Designing a minibinder against a Vibrio DUF4325 protein

The target is a DUF4325 domain-containing protein from Vibrio.

Target sequence: MDTLLLGGFMTDVKVLTVSEYTTEPYGRYIDDGDGNGEEYRTDYIMPILKKGHNLIIKLDGVEDEYGSSFVVEAFANLIRKENMTYDEVKQRITFISDHQDWLDEIEYYLTEAKNDIHKRILMHG

Starting binder: QNFFKPEYKFPKGATKEEKEIILDILALIKVVYKQLPPYKDPEVEALMKKASKLLRKGEATEETLKPILEQLLVLYEKHKAEEAQ

Predicted structure:
Amino acid sequence: MDTLLLGGFMTDVKVLTVSEYTTEPYGRYIDDGDGNGEEYRTDYIMPILKKGHNLIIKLDGVEDEYGSSFVVEAFANLIRKENMTYDEVKQRITFISDHQDWLDEIEYYLTEAKNDIHKRILMHG
Amino acid sequence: QNFFKPEYKFPKGATKEEKEIILDILALIKVVYKQLPPYKDPEVEALMKKASKLLRKGEATEETLKPILEQLLVLYEKHKAEEAQ
């Protein structure tokens, strides 16, 4: 690996590992306690994206699995609550895991959020 | 294009550490691909298909994926330099 080329590229990319935040990613809101999707979205994901970085999110290392409330609030609600389009999320964030089912679940919820926003536009247009 | 949408295979007997390295390199390949222009460069497409084939066959390792990432990084720098002109 050419270390100089990789080093230059990595200044534009940041990495988050969910298990460093929590090994039990089940909660939805800050009021649910530690390991919630709202805090992960607002305090970990969004600050990186707002600085203009591209983001890799590593999903492996949690104790068991992801709760749907965490996945929806942390990831899908980038679209519903942070004014990102589905295409922007797919461009700016790369999820990586040995668990294809977790990746498929995230894709399902991102698509659902995309469709929710599209429906809102049609209903008000 | 999602070159990796079909399930891929880790090499038989890969350790947890080896799988993590493979996934890290794969993540970098995906990010570099996203930063390349949407013009569908045939060299980029060929490299992505090569990586995908290695993954489907269980032949993706640090040693086989690193050259692909390096070639993609060279193409990335080429396109970045062209945009600066």

Every structure and binding change described here was computed, not measured.

Step 1. The binder edits Asp24 to Ala, Val31 to Ile, Gln35 to Leu and Leu69 to Gln gave a large predicted loss. In helix 1, Asp24 had formed a salt bridge with target Lys58, Val31 had rested against target Phe9, Ile56 and Thr94, and Gln35 had hydrogen-bonded to target Asn54. Leu69, in helix 3, had touched target Met1. The variant could not be placed reliably, so the cause stayed unclear. The start remained the incumbent, the best design so far.

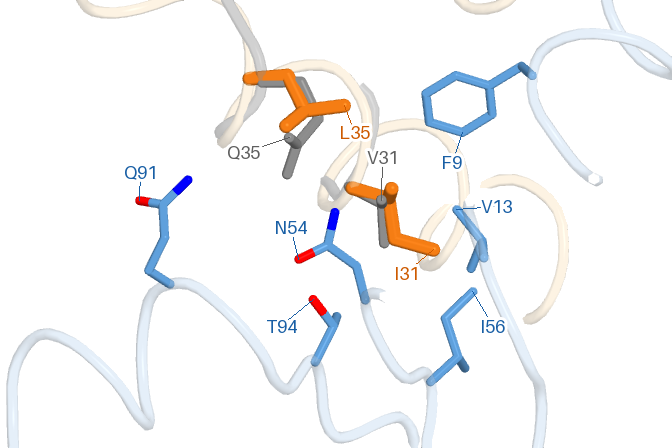
Val31 to Ile and Gln35 to Leu, overlaid on the earlier pose near target Phe9, Asn54 and Ile56, with old side chains gray, new ones orange and target residues blue. Dashes in these pictures mark polar contacts in a single prediction; the description keeps to bonds found in a majority of the models.

Step 2. With Ala27 to Leu, Val32 to Met, Gln35 to Ala and Leu73 to Val, the design was expected to be a much weaker binder. Ala27, in helix 1, had sat against target Ile56 and Ile96, where leucine may not fit. Val32 and Leu73 had met target Phe9 from helices 1 and 3, and alanine could not make Gln35's hydrogen bond. No dependable pose emerged, and the edits were dropped.

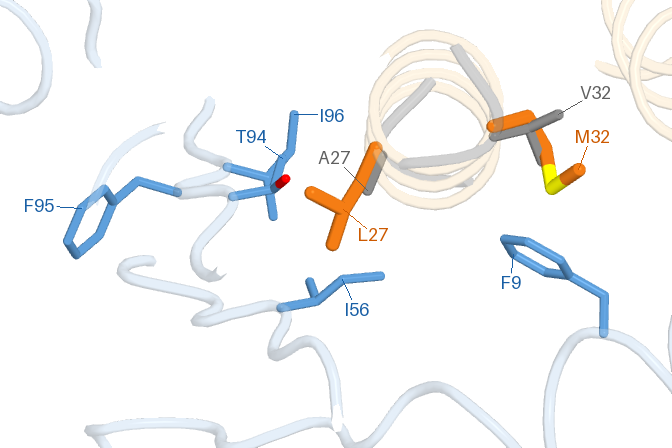
Ala27 to Leu and Val32 to Met, overlaid on the earlier pose near target Phe9, Ile56 and Ile96.

Step 3. For Glu7 to Ala, Leu26 to Phe, Lys66 to Arg and Tyr76 to Pro, the predicted effect was strongly negative. The original residues had touched target Gln100, Ile96, Met1 and Phe9, respectively. Proline lacks the backbone hydrogen that a helix needs, so it may have distorted helix 3 besides removing an aromatic contact. The binding mode was too uncertain to confirm this, and the incumbent stood.

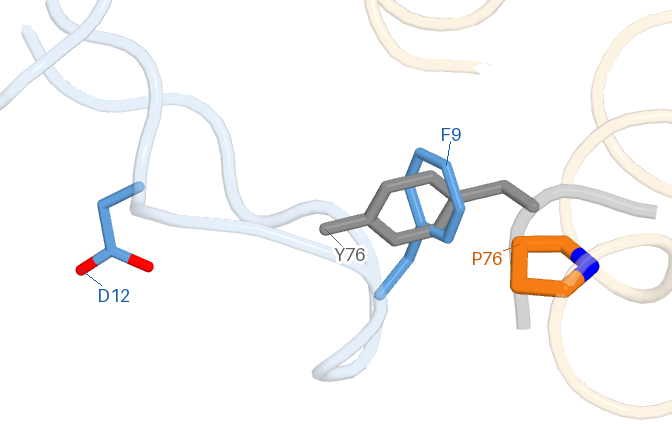
Tyr76 to Pro, with target Phe9 and Asp12.

Step 4. Asp24 to Ile, Leu26 to Gln, Glu70 to Gln and Leu73 to Ala produced a predicted loss. Ile24 traded the salt bridge for packing against target Ile56, while polar Gln26 let go of target Ile96. In helix 3, Glu70 had hydrogen-bonded to the backbone of target Met1 and Asp2, but Gln70 only grazed target Leu5. Ala73 no longer covered target Leu5 and Phe9. These losses probably outweighed the new packing, and nothing was kept.

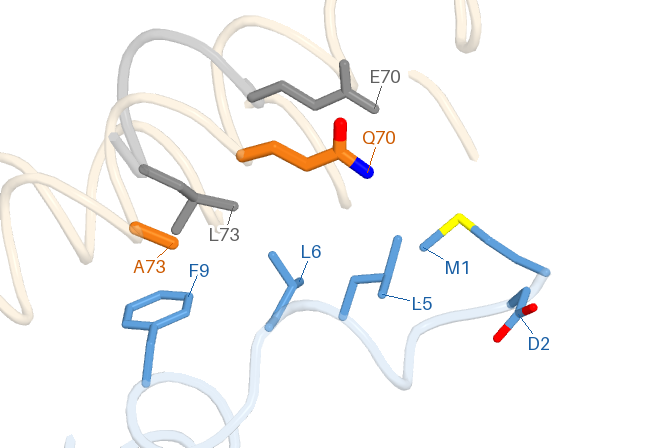
Glu70 to Gln and Leu73 to Ala, with target Met1, Asp2, Leu5, Leu6 and Phe9.

Step 5. Glu7 to Arg, Lys19 to Glu, Lys34 to Gln and Leu73 to Trp brought a large predicted loss. From helix 1, Lys34 had hydrogen-bonded to target Thr94 and the backbone of target Lys90 and Ile93, an arrangement that shorter, uncharged glutamine might not sustain. Glu19 put an acid near target Asp98, and Trp73 added bulk where leucine had met target Phe9. Without a trustworthy pose, these remained possible explanations only. The incumbent stayed.

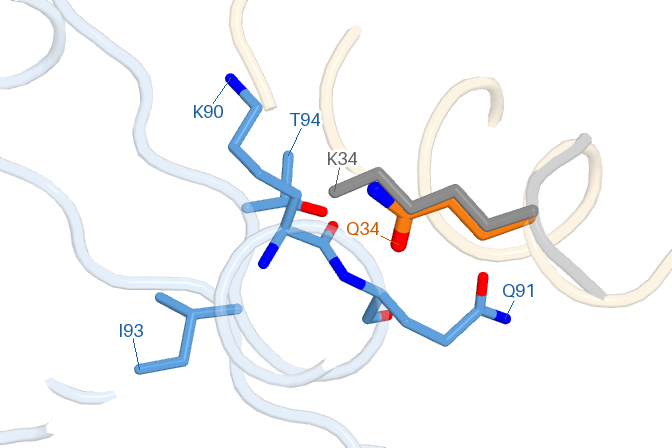
Lys34 to Gln, overlaid on the earlier pose beside target Lys90, Gln91, Ile93 and Thr94.

Step 6. Phe3 to Tyr, Pro6 to Gly, Asp24 to Leu and Lys30 to Ile yielded a predicted gain. Loop positions 3 and 6 had no lasting target contact before or after. In helix 1, Leu24 gave up the salt bridge and brushed target Ile56 and Ile96, while Ile30 lay against target Thr94 as lysine had. Binder Leu28 also reached target Ile56, although binder Lys5 lost its salt bridge to target Asp104. A more nonpolar helix face plausibly suited these target strands, but no edit could be credited alone. This variant became the incumbent.

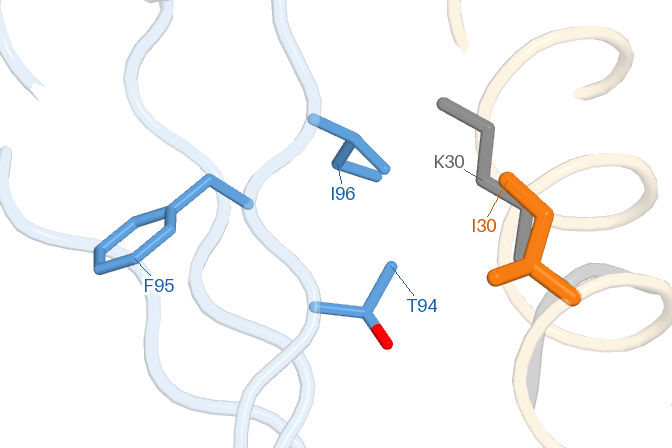
Lys30 to Ile, with target Thr94, Phe95 and Ile96.

Step 7. The predicted effect of Tyr8 to His, Ala27 to Leu, Glu70 to Gln and Lys80 to Glu was strongly negative, and the set was discarded. Positions 8 and 80 had not held the target, which cast more suspicion on crowding at 27 against target Ile56 and Ile96, or on losing Glu70's charge near the start of the target chain. The complex could not be modelled with confidence.

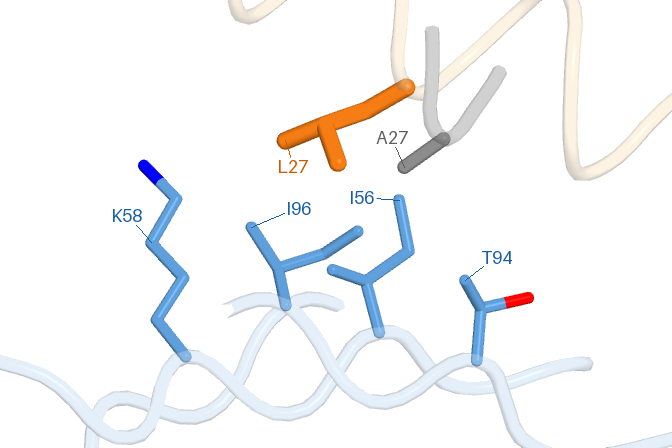
Ala27 to Leu, with target Ile56, Lys58, Thr94 and Ile96.

Step 8. Leu23 to Tyr and Lys66 to Trp were expected to make a far weaker binder. In helix 1, Leu23 had lain against target Ser97 and Asp98, whereas Tyr23 met target Ile96 and hydrogen-bonded to Asp98. In helix 3, Trp66 contacted target Leu6 instead of Met1. Binder Phe10 lost its contact with target Asp98, perhaps displaced by the new tyrosine ring, though that hardly explained so large an effect. Neither edit was kept.

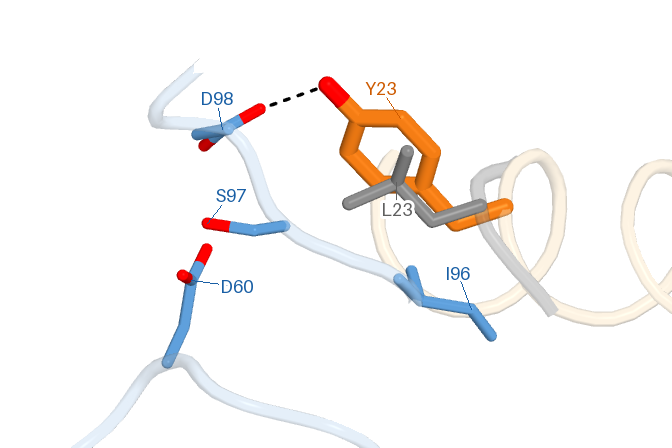
Leu23 to Tyr, with target Asp60, Ile96, Ser97 and Asp98.

Step 9. Ala27 to Gly and Lys66 to Met resulted in a predicted gain. Where alanine had pressed against target Ile56 and Ile96, glycine only skimmed them and target Thr94. Met66 did not maintain lysine's contact with target Met1. The contacts therefore offered no direct explanation. Glycine usually costs helix stability, but removing a methyl group may have let helix 1 settle more comfortably on the target strands. Both edits entered the incumbent.

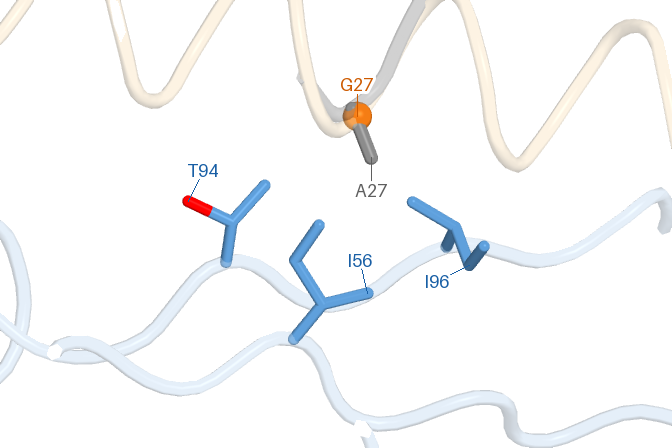
Ala27 to Gly, with target Ile56, Thr94 and Ile96.

Step 10. A predicted loss followed Phe10 to Gln, Ile21 to Arg, Ile25 to Gln and Gln35 to Ala. In the binder's opening loop, Gln10 replaced aromatic packing on target Asp98 with a hydrogen bond, and binder Lys19 lost a salt bridge it had by then formed with that residue. Ala35 packed against target Phe9, which glutamine had only grazed. Positions 21 and 25 made no persistent target contact, so polar residues there may have affected the binder's own fold. The incumbent was unchanged.

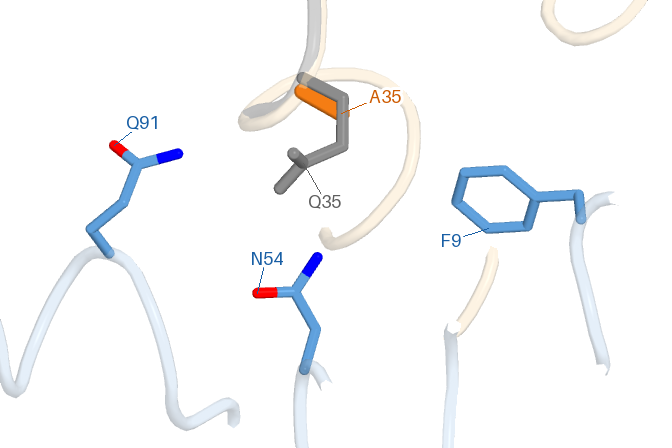
Gln35 to Ala, with target Phe9, Asn54 and Gln91.

Step 11. Combining Phe10 to Tyr, Leu23 to Trp, Leu28 to Ile and Gln35 to His caused a large predicted loss. Tyr10 and His35 added hydrogen bonds to target Asp98 and Asn54, respectively, and Trp23 kept leucine's partners. However, Ile28 retained target Met10 while losing Ile56, and Lys19's salt bridge disappeared. The new hydrogen bonds apparently did not make up for changes in fit, though the size of the loss was unexplained. The set was dropped.

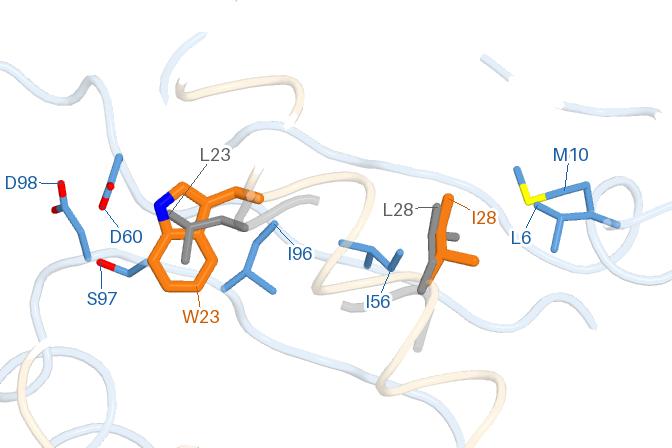
Leu23 to Trp and Leu28 to Ile, with target Met10, Ile56, Ile96, Ser97 and Asp98.

Step 12. With Val32 to Leu, Lys40 to Glu, Lys57 to Glu and Pro67 to Glu, the design was expected to be a stronger binder. Leu32 kept valine's contact with target Phe9, and binder Leu28 now reached that ring too, while binder Tyr76 left it and Lys19's salt bridge lapsed. Leucine favors helices more than valine and may have fitted the ring better. The glutamates, in a loop and helices 2 and 3, did not engage the target but could have helped indirectly. All four edits joined the incumbent.

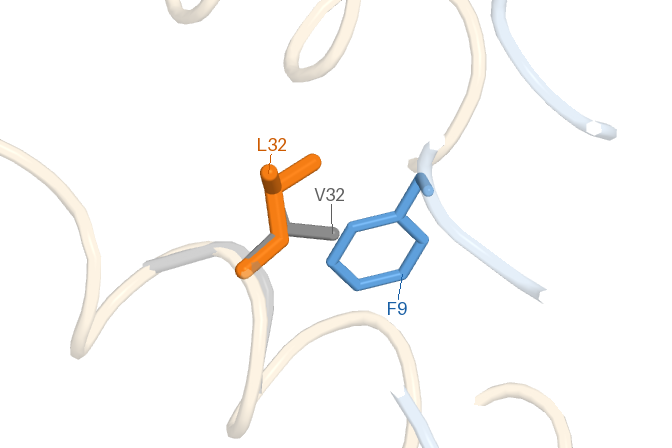
Val32 to Leu, with target Phe9.

Step 13. For Tyr8 to Ile, Leu32 to Asn, Met66 to Lys and Leu73 to Gln, the predicted effect was negative. The binder shifted: Asn32 met target Met10 instead of Phe9, and binder Leu28 and Val31 also left Phe9. Gln73 kept that ring but lost target Leu6. Lys66 gave up the contact with target Met1 that methionine had made in the incumbent, and Ile8 lost a faint loop contact. Polar amides probably suited this hydrophobic patch poorly. The incumbent held.

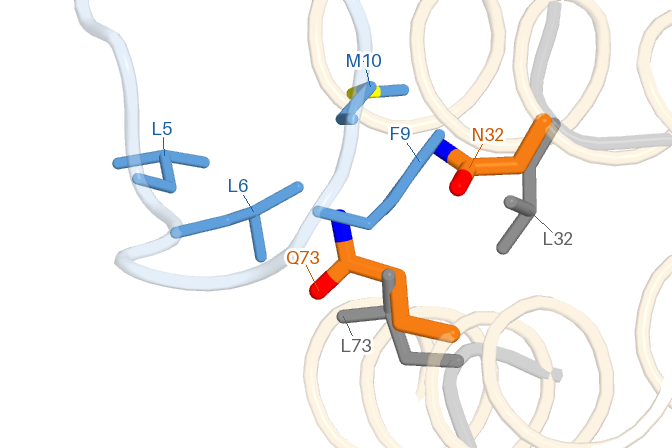
Leu73 to Gln and Leu32 to Asn, with target Leu5, Leu6, Phe9 and Met10.

Step 14. Lys34 to Glu, Met66 to Gln, Leu73 to Lys and Glu77 to Asp led to a large predicted loss and were not kept. A glutamate side chain cannot donate hydrogen bonds to backbone carbonyls such as those of target Lys90 and Ile93. In helix 3, the replaced residues had covered target Met1, Leu5, Leu6 and Phe9, a surface ill suited to lysine's charge at 73. No credible pose was available to separate these possibilities.

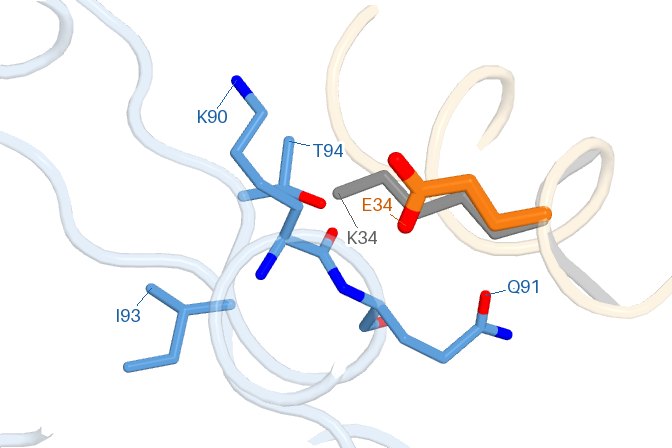
Lys34 to Glu, overlaid on the earlier pose beside target Lys90, Gln91, Ile93 and Thr94.

Step 15. Glu7 to Phe and Gly27 to Ala were expected to give a weaker binder. Phe7 lost the loop's light contact with target Gln100. Ala27 again packed against target Ile56 and Ile96, but binder Leu28 came away from target Phe9. Together with steps 2, 7 and 9, this suggested that position 27 had little room, although it was never changed alone. The incumbent kept glycine.

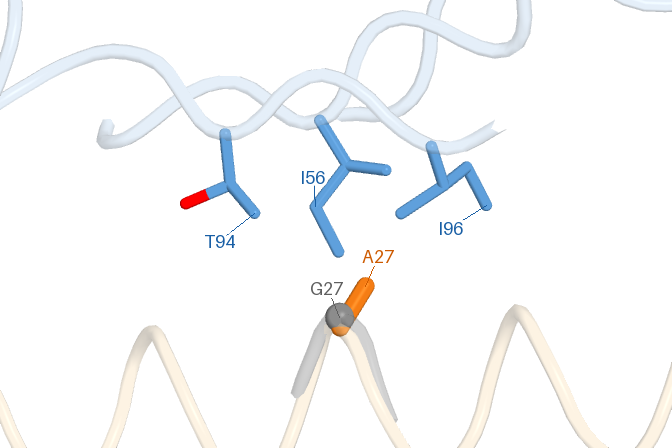
Gly27 to Ala, with target Ile56, Thr94 and Ile96.

Step 16. Leu28 to Ile and Val31 to Ala, both in helix 1, gave a predicted loss. Ile28 kept target Met10 and Ile56 but lost Phe9. Val31 had nestled among target Phe9, Asn54 and Ile56, whereas alanine only brushed Phe9 and Thr94. Binder Gln35 and Tyr76 picked up target Phe9, while binder Glu70 and Glu77 lost target Met1 and Leu5. Altered branching and reduced bulk probably loosened the central packing, and both edits were dropped.

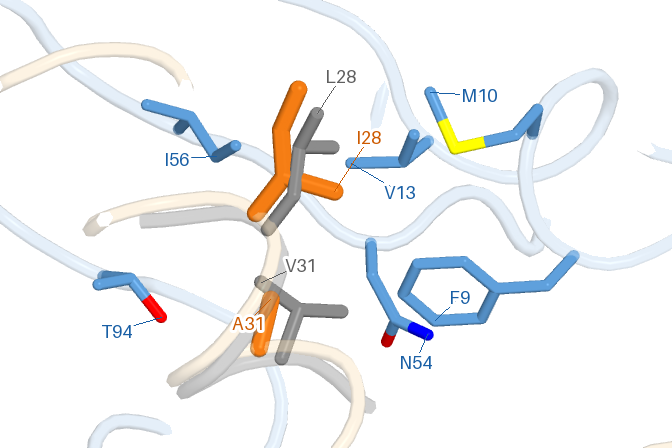
Leu28 to Ile and Val31 to Ala, with target Phe9, Met10, Asn54, Ile56 and Thr94.

The best design was that of step 12, which also carried the edits of steps 6 and 9. It had a confidently modelled interface and a large predicted gain over the start.

Final binder: QNYFKGEYKFPKGATKEEKEIILLILGLIIVLYKQLPPYEDPEVEALMKKASKLLREGEATEETLMEILEQLLVLYEKHKAEEAQ

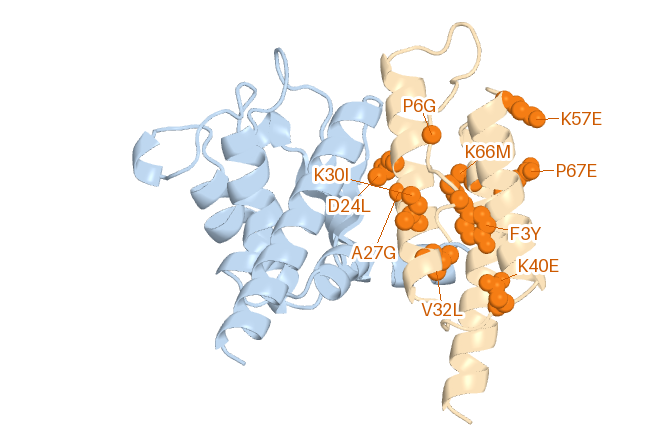
The final complex, with the target pale blue, the binder pale orange and the side chains that differ from the start as orange spheres.

Because edits always came in groups, single-position preferences remained inferences. The predictions favored medium-sized aliphatic side chains around target Phe9 and its neighbors Leu6, Met10 and Ile56, supplied by binder Leu28, Val31, Leu32 and Leu73. Along the target strands, they favored nonpolar Leu24 and Ile30 with glycine at 27. Binder Lys34 provided the polar anchor at target Lys90, Gln91, Ile93 and Thr94. At the edges, binder Phe10 and Leu23 covered target Asp98, while binder Met66, Glu70 and Glu77 lay along target Met1 and Leu5.

The predictions argued against bulk at binder position 27, large aromatics at 23, isoleucine at 28, polar residues at 32 or 73, proline at 76, and replacing Val31, Lys34 or Glu70. Overall, they favored well-fitted nonpolar packing over extra hydrogen bonds or salt bridges at the rim.